# Minibinder swaps against FAD assembly factor SdhE

The target was FAD assembly factor SdhE from Acidisoma.

Target sequence: MSDSVPDLDQRRRRLLFRATHRGTHELDLLIGGFVSSRLHAFTTDELTEIERLLELPEPDLAEWLTRRQAVPPALDHPLLQAMIAAGGK

Starting binder: SEEELSKEEVEKRKEEFIKAIIKYMGKEKVESIFSGEYDEGVYREGDRFYLFLEYKDENGKSKRLFVDLLFKDGKFIVKRLMILPSNN

Modelled complex:
Amino acid sequence: MSDSVPDLDQRRRRLLFRATHRGTHELDLLIGGFVSSRLHAFTTDELTEIERLLELPEPDLAEWLTRRQAVPPALDHPLLQAMIAAGGK
Amino acid sequence: SEEELSKEEVEKRKEEFIKAIIKYMGKEKVESIFSGEYDEGVYREGDRFYLFLEYKDENGKSKRLFVDLLFKDGKFIVKRLMILPSNN
């Protein structure tokens, strides 16, 4: 009973689909893994922010997630920093 | 262009998905996953099917299986497969 797997709503399922279809194996694992690992825990505001982050250009995301460039202050957000930190493992 | 399959559509095709995944990652692991409790969703885009399945591994940790399947000549063929962490 305590080990049941709860259903995901349609918004979270679509977010997961987008997060795992980035175009490279590396980004699929980095972005998809982060989203998958937190998918049940995202608040509504966090879902909105992740959806916005996934619209950013793939080359920019790649540079930030591999730490080749710092995130510009105008685009900085705790969730983006958390995603970068998760990719460092 | 992609659409999520209904629960009925998933159940109709589940045995075919399982057969294809077994060919890719082996019978014992796949049967362990599908014999336990799991939650699944499937997206379709033309002849491509994207299965997401959340399950508990042998240590009770949540994982997510992602499978990219091609439907060709009446059969499903796995094109890629990932196991991702989950926080459930």

Every structure and outcome here reflects a computational prediction, and none was measured at the bench.

## Y38L

Y38L improved predicted affinity over the starting binder. The binder's Tyr38, in a loop, had only grazed the target's Val5, and leucine made no lasting contact. Elsewhere, binder Phe52 reached target Thr20, while binder Glu54 let go of target His40. These shifts did not clearly explain the gain. The mutant became the reference, the design on which subsequent swaps were made.

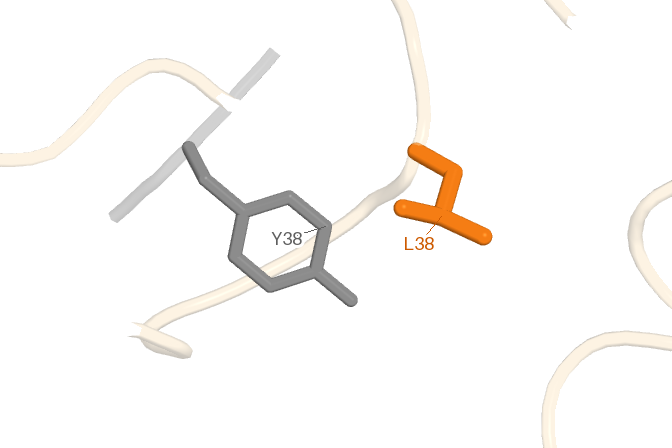
Y38L, with no target residue near enough to draw; close-ups show old side chains in gray, new ones in orange and target residues in blue. Throughout, dashed lines are the polar contacts of just the one model drawn; only those that persist from model to model count as bonds in the text.

## R64Q

R64Q was a large predicted setback. Arg64, on the binder's third strand, had rested against target Leu16 and hydrogen-bonded to both the backbone and side chain of target Ser36. With glutamine, the binder could not be placed reliably. The shorter side chain may have been unable to serve both residues, and the reference stayed.

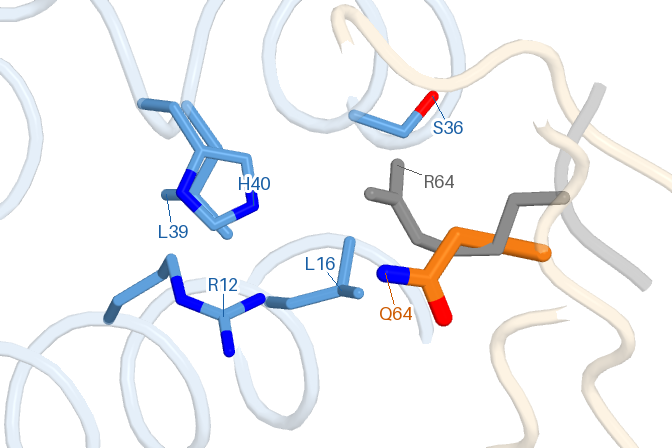
R64Q beside target Leu16, Ser36 and Leu39.

## R64M

We would expect the R64M mutant to bind far more weakly than the reference. Methionine offered a greasy chain for the target's Leu16 but no side-chain donor for its Ser36, and again no trustworthy complex emerged. Hydrophobicity alone apparently did not suffice, and the swap was dropped.

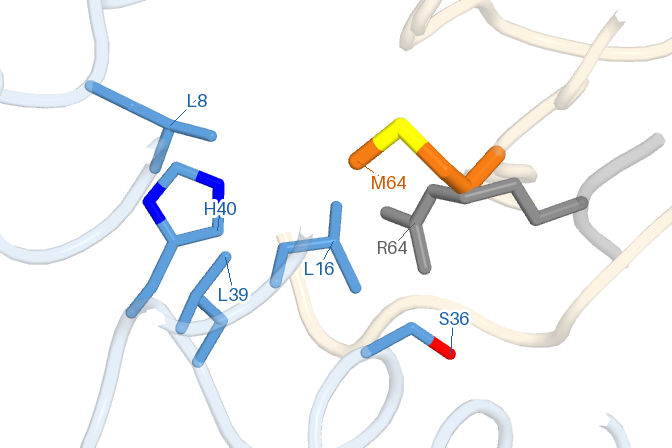
R64M near target Leu8, Leu16 and Ser36.

## E2H

E2H sharply weakened predicted affinity and was discarded. Glu2, in the binder's N-terminal loop, had formed a salt bridge with target Arg14 and leaned on target Phe17. Histidine left the binding mode uncertain. Losing the negative charge beside an arginine-rich helix may have contributed.

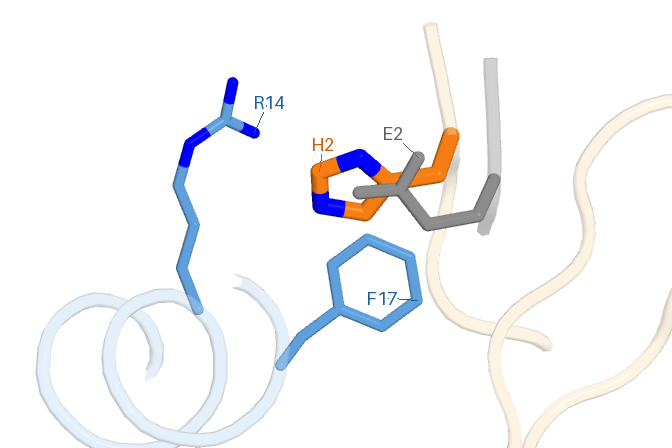
E2H with target Arg14 and Phe17.

## E2Q, M82T and P85V

Together, E2Q, M82T and P85V were a major predicted step back, with no dependable placement. Besides removing the charge facing target Arg14, they altered the binder's fourth strand. There Met82 had lain against target Thr20, His25, Asp28 and Leu29, and Pro85 had made backbone hydrogen bonds to target Ser36 and Ser37. No single swap could be blamed, and none was kept.

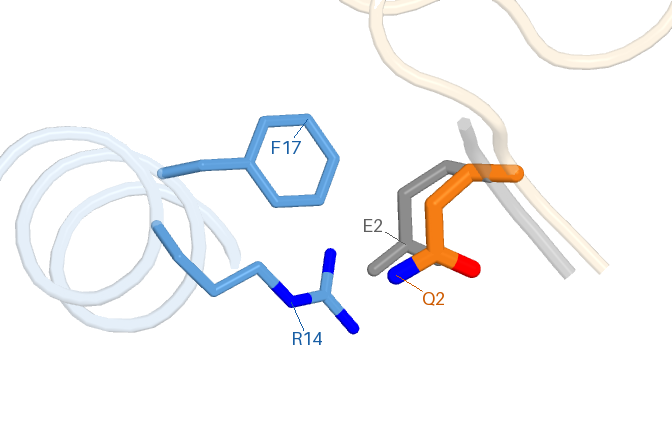
E2Q overlaid on the reference pose, with target Arg14 and Phe17.

## K23E, E40I and S86E

Binding of the K23E, E40I and S86E mutant was expected to fall far below the reference's, so it was set aside. The binder's helical Lys23 had no persistent target contact, its Glu40 only brushed target Arg13 and His40, and its Ser86 skimmed target Ser36 and Ser37. Such faint contacts did not explain why the mutant lacked a credible pose.

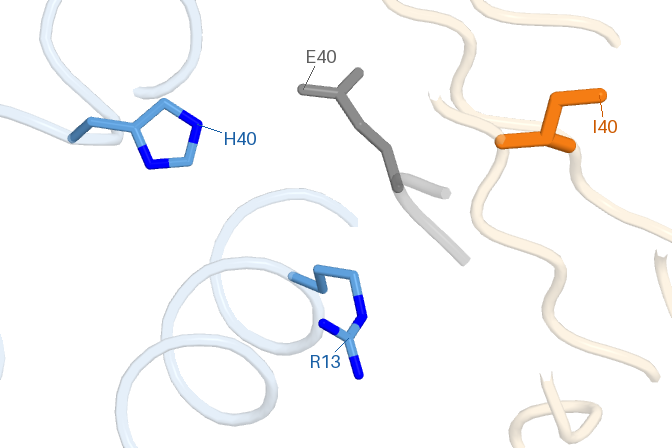
E40I overlaid on the reference pose, with target Arg13 and His40.

## Y43D

Y43D greatly reduced predicted affinity, leaving the complex ill-defined and the reference unchanged. Tyr43, on the binder's first strand, had covered target Arg13, Arg14 and Phe17 and hydrogen-bonded to the Arg14 backbone. Aspartate might seem suited to arginines, but their aliphatic stems and the phenylalanine probably needed a broad ring more than a short acid.

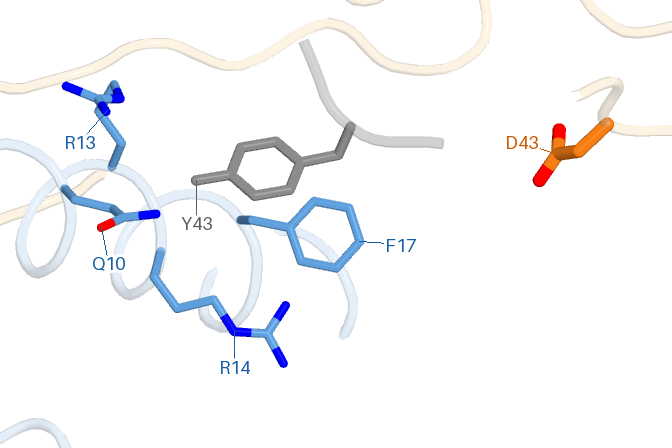
Y43D overlaid on the reference pose, with target Arg13, Arg14 and Phe17.

## L84Q

L84Q was a predicted setback and was not retained. Leu84, on the binder's fourth strand, had sat against target Ser36, whereas glutamine only skirted the target's Leu29, Gly33 and Ser36. Binder Phe52, Phe66 and Met82 also lost touch with target Thr20, His21 and Asp28, respectively. A polar amide probably seated less well on this shallow helical surface.

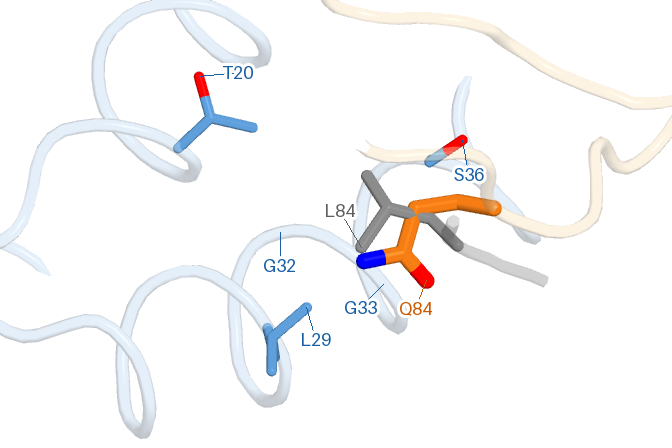
L84Q facing target Leu29, Gly33 and Ser36.

## N88Q

We would expect N88Q to bind on a par with the reference, which stayed. The binder's terminal Asn88 had hardly reached target His40, and glutamine found no stable partner. Binder Phe52 slipped off target Thr20 at no evident cost.

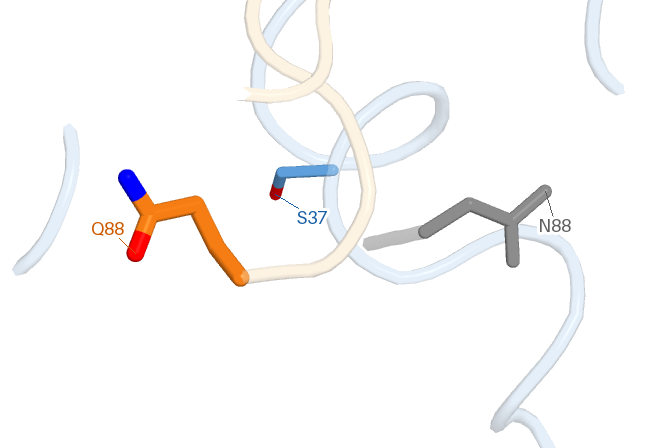
N88Q near target Ser37.

## F66V

F66V greatly improved predicted affinity. On the binder's third strand, Phe66 had leaned on target His21, while valine settled against target Thr20. Binder Phe52 now reached His21, and binder Glu54 regained its hydrogen bond to target His40, although binder Asp39 came close to the like-charged target Asp7. The smaller, strand-favoring valine may have let the sheet fit more snugly. This mutant became the reference.

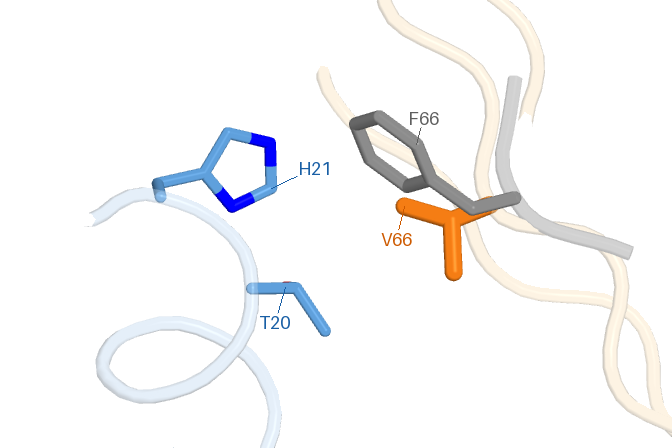
F66V with target Thr20 and His21.

## E4W, M82R and P85F

E4W, M82R and P85F amounted to a neutral change in the prediction and were not adopted. In the binder's N-terminal loop, Trp4 replaced a salt bridge to target Arg13 with nonpolar contact. Binder Arg82 left methionine's partners, target Asp28 and Leu29, to hydrogen-bond with the target's Thr20 backbone and His21. Binder Phe85 kept the backbone bonds to target Ser36 and Ser37 but lost proline's packing.

Gains and losses may have canceled. Binder Glu2 also left target Arg14 and Phe17, so those contacts were not indispensable here.

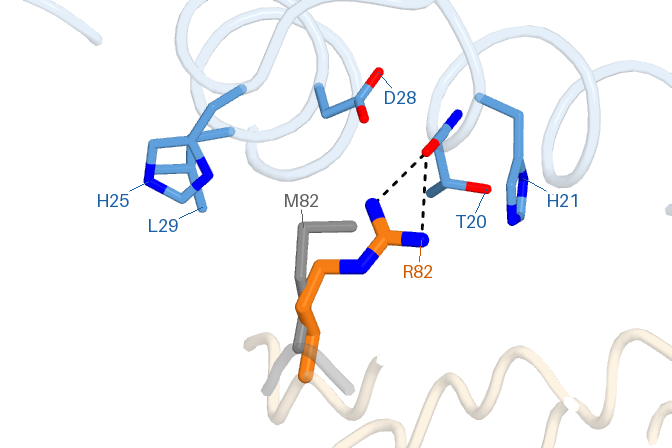
M82R among target Thr20, His21, Asp28 and Leu29.

## D39L, Y43F and R64W

The mutant combining D39L, Y43F and R64W was expected to bind more strongly, and became the reference. The binder's loop residue Leu39 made no lasting contact but removed the like-charge encounter with target Asp7. Binder Phe43 gave up the hydrogen bond to the target's Arg14 backbone while covering its Arg13, Arg14 and Phe17.

Binder Trp64 kept a hydrogen bond to the target's Ser36 backbone and spread across its Leu8, Leu16 and Ser36. Like arginine, and unlike glutamine or methionine, tryptophan combines long reach with a donor, which may be what this site required. The credit could not be divided among the swaps.

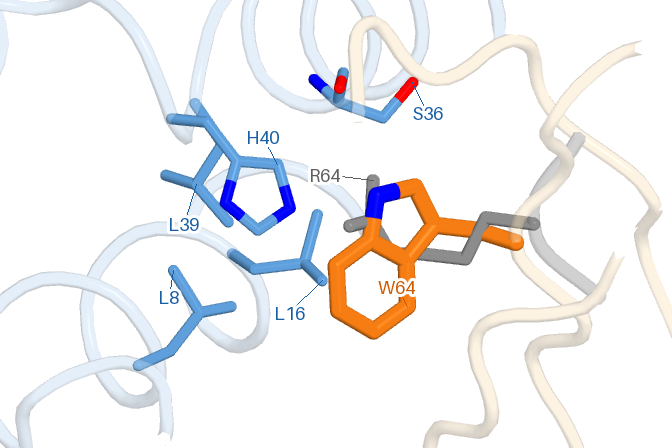
R64W against target Leu8, Leu16 and Ser36.

## K7D

K7D left predicted affinity about where it was and was not kept. Lys7, in the binder's helix, had formed a salt bridge with the target's Asp7, and aspartate had no steady partner. Binder Leu84 picked up target Gly33. The bridge, to a target loop, was probably worth little.

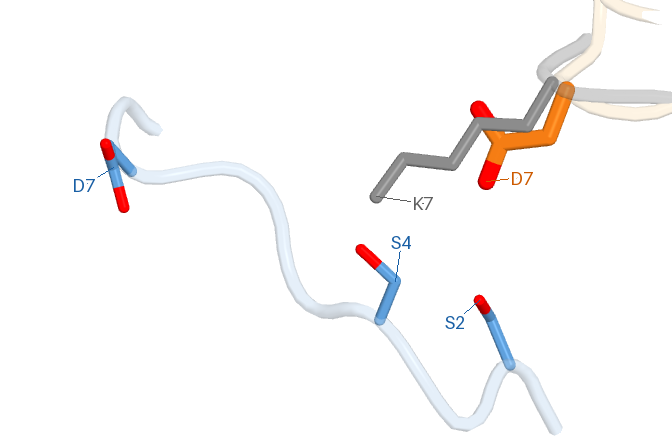
K7D near target Ser2, Ser4 and Asp7.

## E40A, F43Y and F52L

E40A, F43Y and F52L were neutral overall in the prediction, and the reference stood. Alanine at binder position 40 removed a repulsion with target Asp7, but also packing and a hydrogen bond with target Leu8. Binder Tyr43 recovered the bond to the target's Arg14 backbone while losing its Arg13. On the binder's second strand, Leu52 held target Leu16 and Phe17 but not His21. These trades may have balanced.

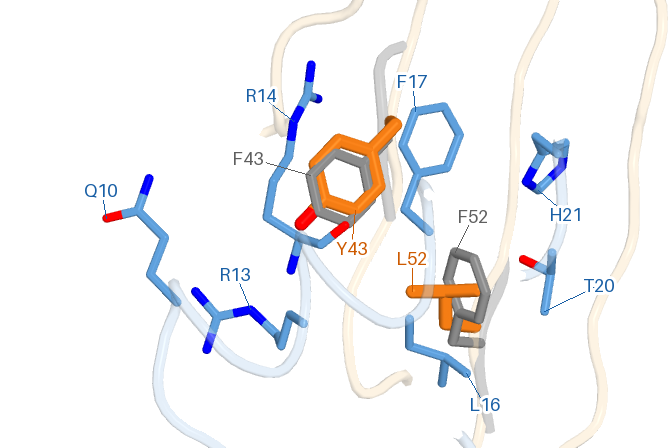
F43Y and F52L with target Arg13, Arg14, Leu16, Phe17 and His21.

## E3D

We would expect E3D to bind much like the reference, and it was not carried forward. The binder's loop residue Glu3 had only glanced off target Arg14, so the shorter aspartate, with no regular contact, had little to lose.

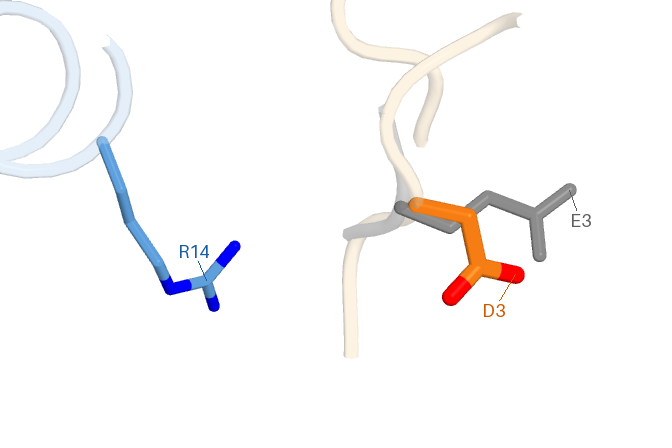
E3D near target Arg14.

## F52Q

F52Q made little difference to predicted affinity and was left out. The binder's Phe52 had touched target Leu16, Phe17 and His21. Glutamine kept Leu16 and hydrogen-bonded to the target's Arg13 backbone, perhaps compensating for the missing ring. Binder Glu2 traded its salt bridge to target Arg14 for a backbone hydrogen bond.

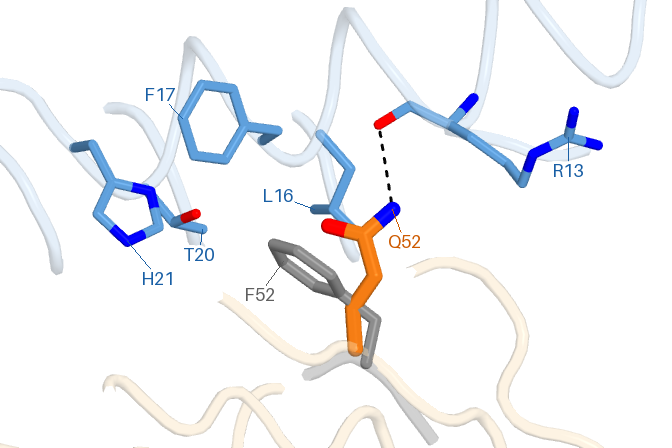
F52Q with target Arg13, Leu16, Phe17 and His21.

## The final design

The best design carried Y38L, D39L, Y43F, R64W and F66V. Its interface was confidently modelled, and its predicted binding far exceeded the starting binder's.

Final sequence: SEEELSKEEVEKRKEEFIKAIIKYMGKEKVESIFSGELLEGVFREGDRFYLFLEYKDENGKSKWLVVDLLFKDGKFIVKRLMILPSNN

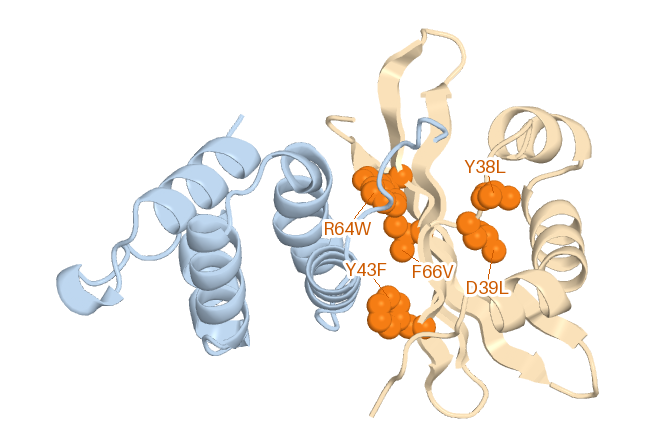
The final complex, with the target pale blue, the binder pale orange and side chains differing from the start as orange spheres.

## What SdhE wants from a binder

The predictions favored a sheet laid across the target's helices. Binder position 43 did well with an aromatic ring over target Arg13, Arg14 and Phe17. Position 64 suited arginine or tryptophan, spanning target Leu16 and Ser36. Position 66 preferred compact valine to phenylalanine beside target Thr20, and position 84 preferred leucine to glutamine against target Ser36. Glutamate was the safest choice at position 2, though its salt bridge alone did not explain why.

The final interface also retained binder Arg80, never varied, bonding to target Thr20, His21 and Asp28, and backbone bonds from binder Pro85 to target Ser36 and Ser37. Binder positions 3, 7, 52 and 88 tolerated the changes tried, and leucine at 38 helped for unclear reasons. The predictions argued against aspartate at 43, glutamine or methionine at 64, glutamine at 84 and histidine at 2.